# Shaping a Nanobody Against a RelE/StbE Toxin

The target is an mRNA interferase toxin of the RelE/StbE family, part of a type II toxin-antitoxin system from *Roseateles*. The sequence used here may represent a single domain of the protein.

Target sequence: MAIRWTRGALRNLQDLLAYIAADNPGRAVTFARELKDKIECLDEFPGLGHAGRMPGTRELVLHANYRVIYRTHAGTVQVLRIQHNAMRPR

Starting nanobody (VHH), 123 residues: QVQLQESGGGLVQAGGSLRLTCALSERTLSNDLLGWFRQPPGKEREFVASLWNGDDITHYTDSVKGRFTISRDNAENTLYLQMNSLKTEDTAVYYCAARLRDRDNPGTFRAYWGQGTQVTVSS

The two are predicted to dock like this:
């Protein structure tokens, strides 16, 4: 199944890379690559995540503080957002 | 040539337990994905559980949470699925699956599937 990144999802990844690179440029590159590699598993495993909050979406935990929101449409996996959970209440 | 071989399937009464084993012919690396899928009679193959190599993040479909546990043994290149409190709706062919970094082209990944092992849960 083909994977299509939306502009929003690409922006999410770029923003995350920029945030980490301010302190550690090498870590930013390796972490962004890790998240991208994990998201791209949806080409073979589109059902890997769980049902998302919005109807028709799914969510997959990528890392302790990150998840991807995606949907399948017309034989394609659309990557919609990468979401950070850092602001969780105690 | 990457090979996945499942074992441990069989007939079990509802409420019972089974442990599935998947032997992998290759070592796993960071960001490799290991998982279990199942195909119930007359239905499409569905996700059961997955494990990301390296950071220990696991994921389960809702219907098996609290009953099934995915795990692995790095020394033996083996993936497990411990299935407890089995229900008749767990009856399916269970498949081991892996998404492994390509040895010949390390910037890419390839998906591999086992042949499947039958699990039948009777009432």
């Amino acid at each position: 199944m083909a994977i299509r990144w939306t502009r929003g999802a690409l922006r999410n990844l770029q923003d995350l890379l920029a945030y980490i690179a301010a302190d550690n440029p090498g870590r930013a590159v390796t972490f962004a690559r890790e998240l991208k590699d994990k998201i791209e598993c949806l080409d073979e495993f589109p059902g890997l995540g769980h049902a998302g909050r919005m109807p028709g979406t799914r969510e997959l935990v990528l890392h302790a503080n990150y998840r991807v929101i995606y949907r399948t449409h017309a034989g394609t996996v659309q990557v919609l957002r990468i979401q950070h959970n850092a602001m969780r209440p105690r | 040539q990457v090979q996945l071989q499942e074992s441990g399937g069989g007939l079990v009464q509802a409420g019972g337990s089974l442990r599935l084993t998947c032997a992998l012919s290759e070592r796993t690396l960071s960001n490799d994905l290991l998982g279990w899928f199942r195909q119930p009679p007359g239905k499409e193959r569905e996700f059961v559980a997955s494990l990301w190599n390296g950071d220990d993040i696991t994921h389960y479909t809702d219907s098996v949470k609290g009953r099934f546990t995915i795990s692995r043994d790095n020394a033996e290149n083996t993936l497990y699925l411990q299935m407890n409190s089995l229900k008749t709706e767990d009856t399916a062919v269970y498949y081991c699956a892996a998404r492994l970094r390509d040895r010949d082209n390390p910037g890419t990944f390839r998906a591999y599937w086992g042949q499947g092992t039958q699990v039948t849960v009777s009432s």

The site on the target has a helical part that is rich in charge: R33, E34, D37, K38, E40, C41, D43 and E44. Strand residues L60, V61, L62 and H63 and loop residues F45, L48 and A64 complete it. Both chains are numbered sequentially, so nanobody positions do not follow an antibody numbering scheme.

Each round makes one or more substitutions in the reference, which is the best nanobody so far, and compares the result with it. All structures and binding effects described here are computed estimates, and only experiments could confirm them.

## CDR2 and the base of CDR3

Round 1 combines W52S, A97W and F109Y, and is predicted to destabilize the complex severely. In the starting nanobody, W52 in CDR2 rests on target K38 and C41, while in CDR3, A97 meets target F45 and F109 meets target D37. The variant cannot be placed reliably on the target, so its contacts are unknown. Serine removes a large ring and tryptophan adds one where there was only a methyl group, but no single substitution can be blamed.

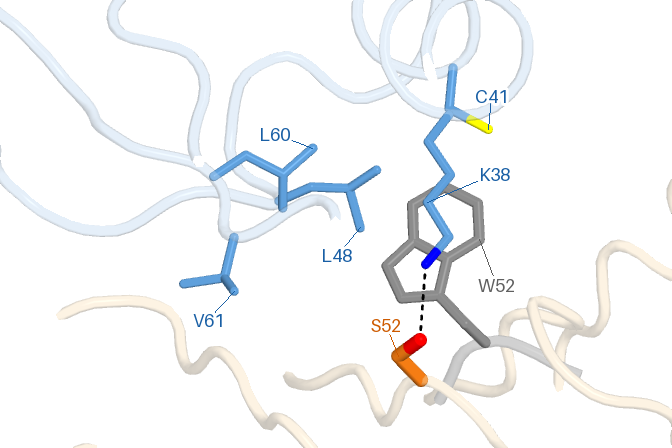
W52S beside target K38, C41, L48, L60 and V61, with the old side chain in gray, the new one in orange and target residues in blue. Only one of the repeated predictions is pictured each time, with dashes for its possible hydrogen bonds; only those that persist from model to model count as bonds in the text.

Round 2 makes A97N alone, which the calculation disfavors. Asparagine still touches target F45, but binder R99 loses its hydrogen bond to the backbone of target D37, and binder A111 loses contact with target E44. A larger, polar amide probably fits poorly against the phenyl ring and disturbs the rest of CDR3.

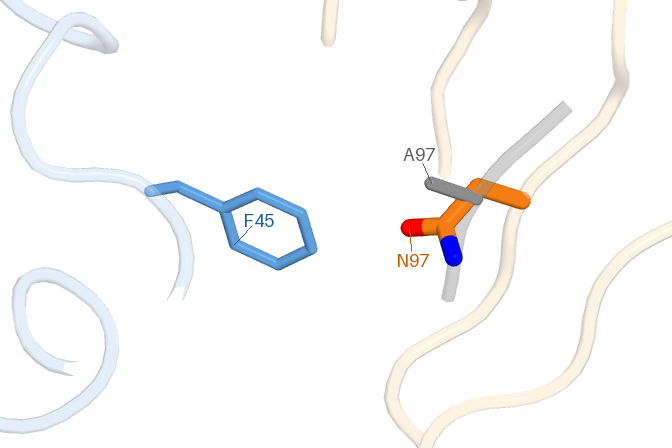
A97N next to target F45.

In round 3, W52E, I57Y and A97F together are predicted to be strongly deleterious. The original side chains contact target K38 and C41, V61 and H63, and F45, respectively, whereas the variant has no dependable binding geometry. Glutamate could in principle pair with target K38, but any such gain may be outweighed by the loss of one ring and crowding from two new ones.

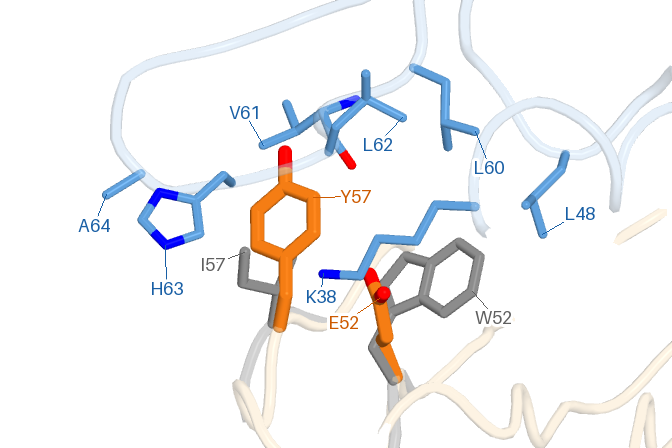
W52E and I57Y, with the variant laid onto the earlier design's pose, near target K38, L48 and L60 through A64.

Round 4 tests W52F, and this substitution is predicted to stabilize the complex. Phenylalanine keeps the contacts that tryptophan makes with target K38 and C41, and also reaches target L60. The smaller ring may settle more comfortably while still offering a flat face to the cysteine and the hydrocarbon part of the lysine. W52F becomes part of the reference.

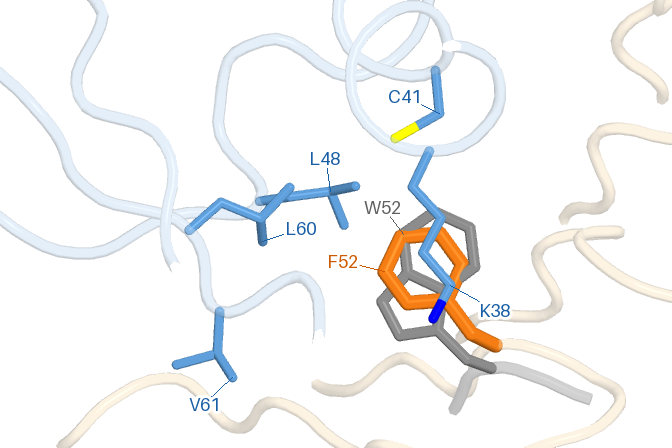
W52F among target K38, C41, L48, L60 and V61.

Round 5 introduces A111V in CDR3, which is predicted to be beneficial. Alanine touches only target E44, while valine spans E44 and F45. Elsewhere, binder H59 leaves target V61, binder A97 leaves target F45, and binder R99 gives up a salt bridge with target D43. Covering F45 with a branched nonpolar side chain appears to outweigh these losses. The reference now carries W52F and A111V.

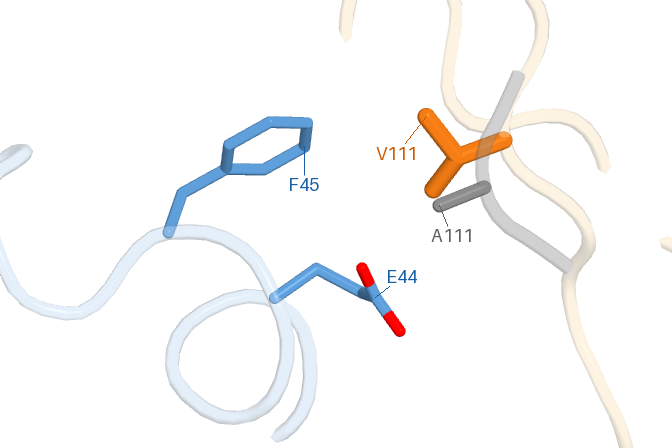
A111V beside target E44 and F45.

## The margins of CDR3 and CDR1

R110T, in round 6, is predicted to be neutral. Although this CDR3 position lies between two contacting residues, neither arginine nor threonine engages the target consistently. Being next to an interface residue in sequence does not put a side chain in the interface. The substitution is not kept.

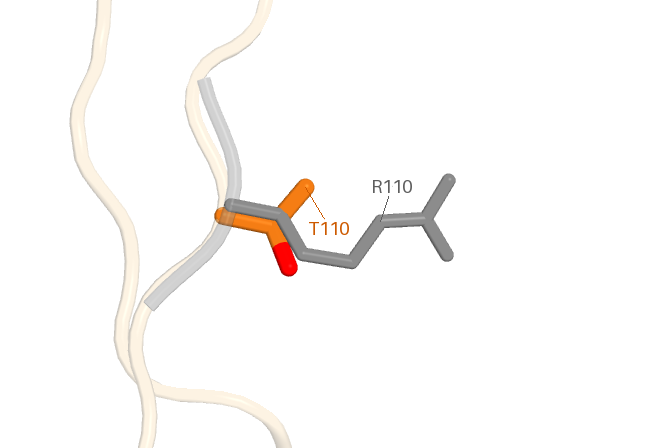
R110T, with no target residue close enough to be drawn.

Round 7 makes T28P in CDR1, and the calculation neither favors nor disfavors it. Proline restricts the backbone and can stiffen a loop, but position 28 has no lasting target contact with either side chain. The reference is unchanged.

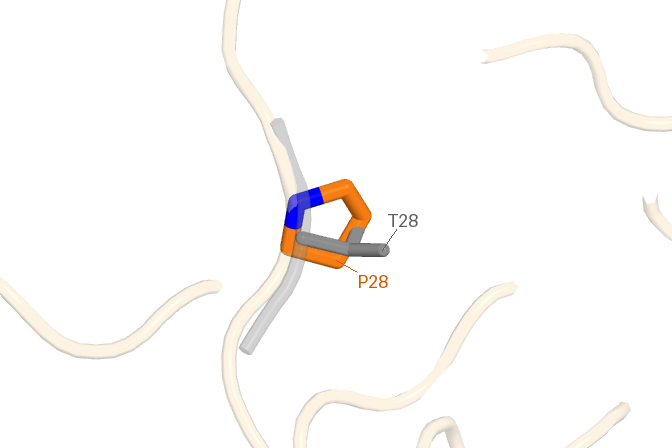
T28P, with no target residue within drawing distance.

## Facing the strand and the acidic helix

Round 8 places I57E in CDR2 and is predicted to destabilize the complex greatly. Like isoleucine, glutamate lies against target V61 and H63, while binder R99 loses its hydrogen bond to the backbone of target D37. Having the same neighbors does not make two side chains equivalent: the likely cost is a carboxylate partly withdrawn from water, with no salt bridge in return.

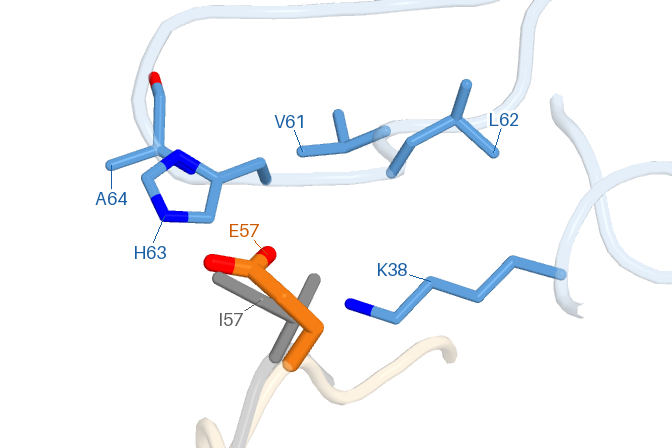
I57E near target K38, V61, L62, H63 and A64.

Round 9 reverses a CDR3 charge with R101D, which is strongly disfavored by the calculation. Arginine forms a salt bridge with target D37, whereas aspartate finds no steady partner. The hydrogen bond from binder R99 to the backbone of the same target residue also disappears. On so acidic a helix, the reversal probably replaces attraction with repulsion.

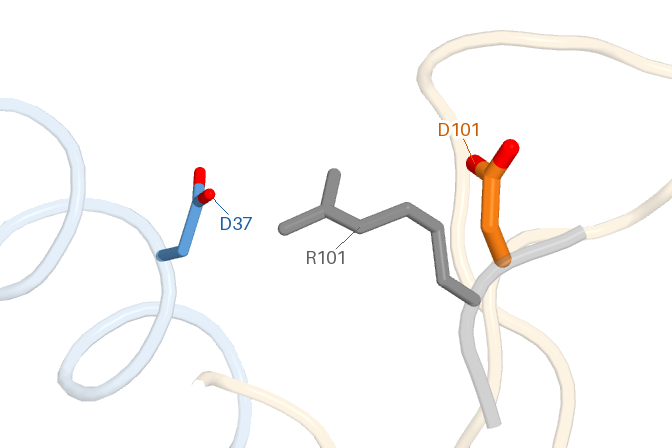
R101D and target D37.

In round 10, F109H is predicted to be deleterious. Phenylalanine lies against target D37, but histidine only grazes target E44. Binder R99 shifts its hydrogen bond from the backbone of target D37 to that of E40 and gains a salt bridge with target D43. These polar contacts apparently do not make up for the lost packing of the larger, less polar ring.

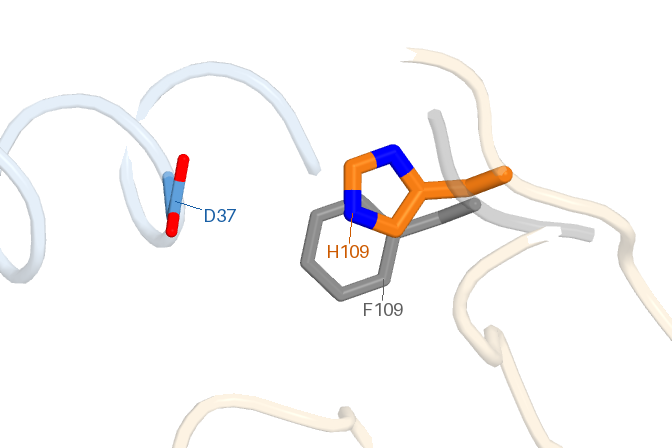
F109H beside target D37.

Round 11 combines D56G, R99K and F109W, a set that the calculation strongly disfavors. Position 56 stays clear of the target, and tryptophan at 109 keeps the contact with target D37. Lysine at 99 lies on target C41 and F45 as arginine does, but bonds to the backbone of target E40 instead of D37 and pairs with D43. Binder H59 regains target V61, while binder F52 loses target C41. That loss, or the missing guanidinium group, could matter, but the contacts do not clearly explain so large an effect.

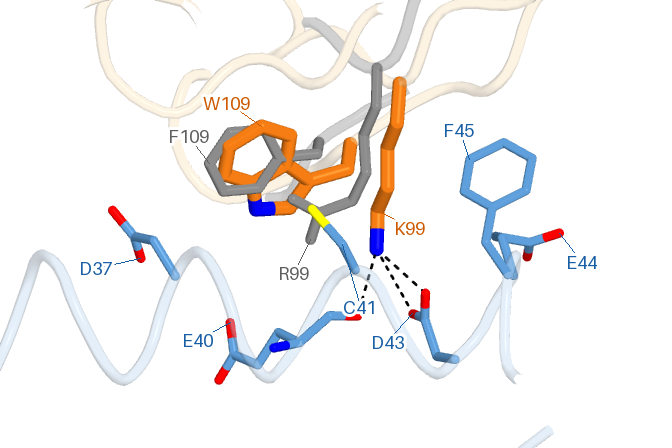
R99K and F109W along target D37, E40, C41, D43, E44 and F45.

## CDR1, CDR2 and the nonpolar patch

Round 12 brings together T28P, N53W and D56G, and the combination is predicted to be beneficial. None of these positions holds a steady target contact before or after, so direct contacts offer no explanation. A change in the preferred shapes of CDR1 and CDR2 is one possibility. T28P alone is predicted to be neutral, and the other two are not tested singly, so the credit belongs to the set. All three enter the reference.

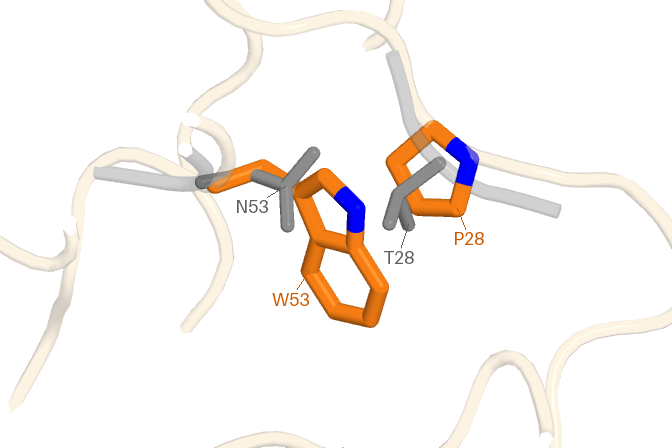
T28P and N53W, with no target residue near enough to be drawn.

Round 13 tests L33Y, I57V and F109Y, which are predicted to be highly deleterious together. In the reference, binder L33 nestles among target C41, F45 and L48, binder I57 covers target V61, L62 and H63, and binder F109 meets target D37. No reliable arrangement emerges for the variant. Tyrosine may be too bulky and polar for the leucine's niche, although the other two substitutions could also contribute.

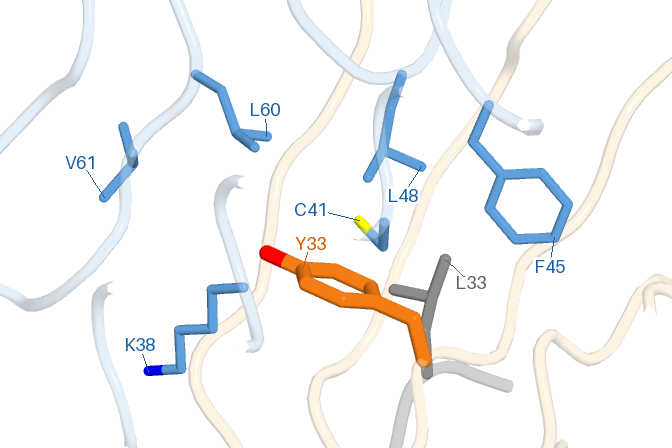
L33Y among target K38, C41, F45, L48, L60 and V61.

S50G, the CDR2 substitution of round 14, is predicted to destabilize the complex. Serine just brushes target L48, and glycine makes no consistent contact. Binder H59 picks up target L48 and V61, but the framework residue W113 parts from target F45. Serine may therefore matter more for supporting the binding face than for its own contact.

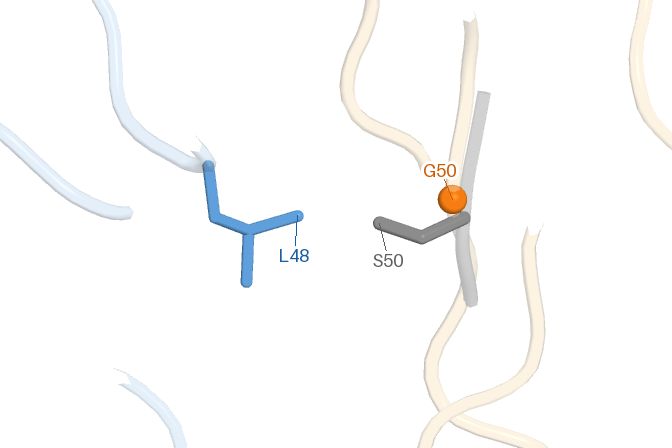
S50G near target L48.

Round 15 restores the original residue with F52W, and the calculation disfavors it. Tryptophan retains target K38 and C41, adds L62, and donates a hydrogen bond to the backbone of target V61. Extra contacts need not mean a better fit, and accommodating the larger ring may cost more than they return. The result agrees with round 4 in a different sequence background.

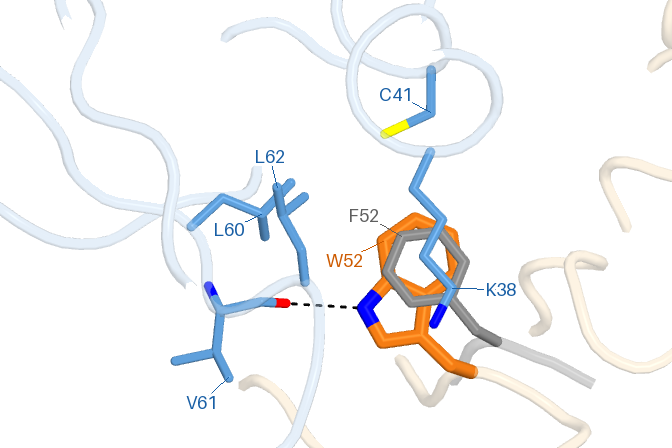
F52W beside target K38, C41, L60, V61 and L62.

In round 16, H59Y in CDR2 is predicted to be strongly deleterious. Both residues lie against target L60 and hydrogen bond to the backbone of target V61. Tyrosine also reaches target L48, while binder W113 loses target F45. The longer side chain may nudge the nanobody out of position, though the contacts only partly account for the size of the penalty.

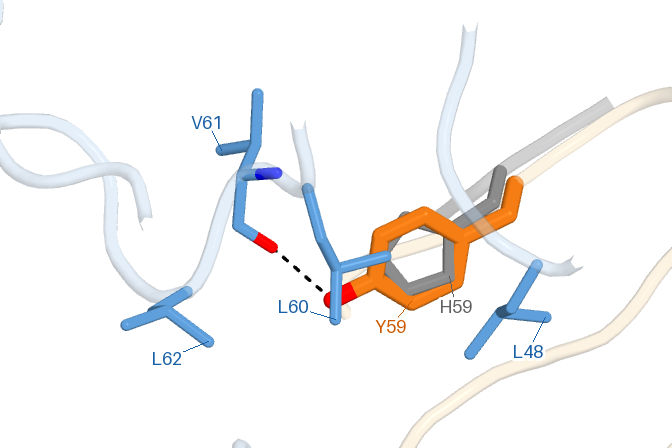
H59Y near target L48, L60, V61 and L62.

Round 17 makes F52L, which is predicted to destabilize the complex severely. Phenylalanine rests on target K38 and C41, whereas the leucine variant yields no trustworthy model of the complex. Because this is a single substitution, it suggests that nonpolar character alone is insufficient here and that the flat aromatic shape matters. The reference keeps F52.

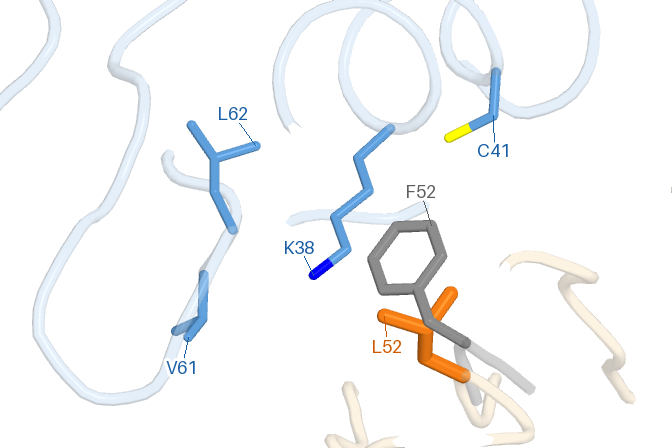
F52L with target K38, C41, V61 and L62.

## The assembled interface

The best design is the reference established in round 12. It carries T28P, W52F, N53W, D56G and A111V, and the calculation favors it over the starting nanobody by a wide margin, with a confidently modelled interface.

Final sequence: QVQLQESGGGLVQAGGSLRLTCALSERPLSNDLLGWFRQPPGKEREFVASLFWGDGITHYTDSVKGRFTISRDNAENTLYLQMNSLKTEDTAVYYCAARLRDRDNPGTFRVYWGQGTQVTVSS

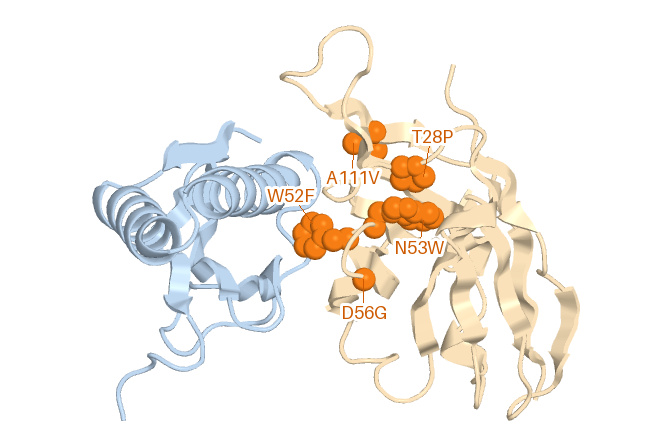
The whole final complex, with the target in pale blue, the binder in pale orange and the side chains that differ from the start as orange spheres.

The predictions favor a closely fitted nonpolar cover for target C41, F45 and L48. Binder L33 touches all three, supported by framework F37 and W113 on target F45 and framework F47 on target L48. In this region of the binder, valine is preferred to alanine at 111, and alanine to asparagine at 97. At binder position 52, facing target K38 and C41, phenylalanine is favored over tryptophan and greatly over leucine. Along the target strand, the preferred binder residues are the nonpolar I57 and the moderately sized H59, with S50 retained nearby.

Toward the acidic helix, the predictions favor positive charge and a phenyl ring. Binder R101 pairs with target D37, which binder F109 and N31 also contact. In the final model, binder R99 lies across target C41 and F45, bonds to the backbone of target E40 and pairs with D43, while binder D55 pairs with the basic target K38. The trio P28, W53 and G56 is favored as a set despite having no steady target contact.

The predictions argue against acidic residues at binder positions 57 and 101, histidine at 109, glycine at 50, tyrosine at 59 and loss of the ring at 52. Aromatic residues at 33 or 97 and lysine at 99 also call for caution, though the evidence against them comes only from combined substitutions.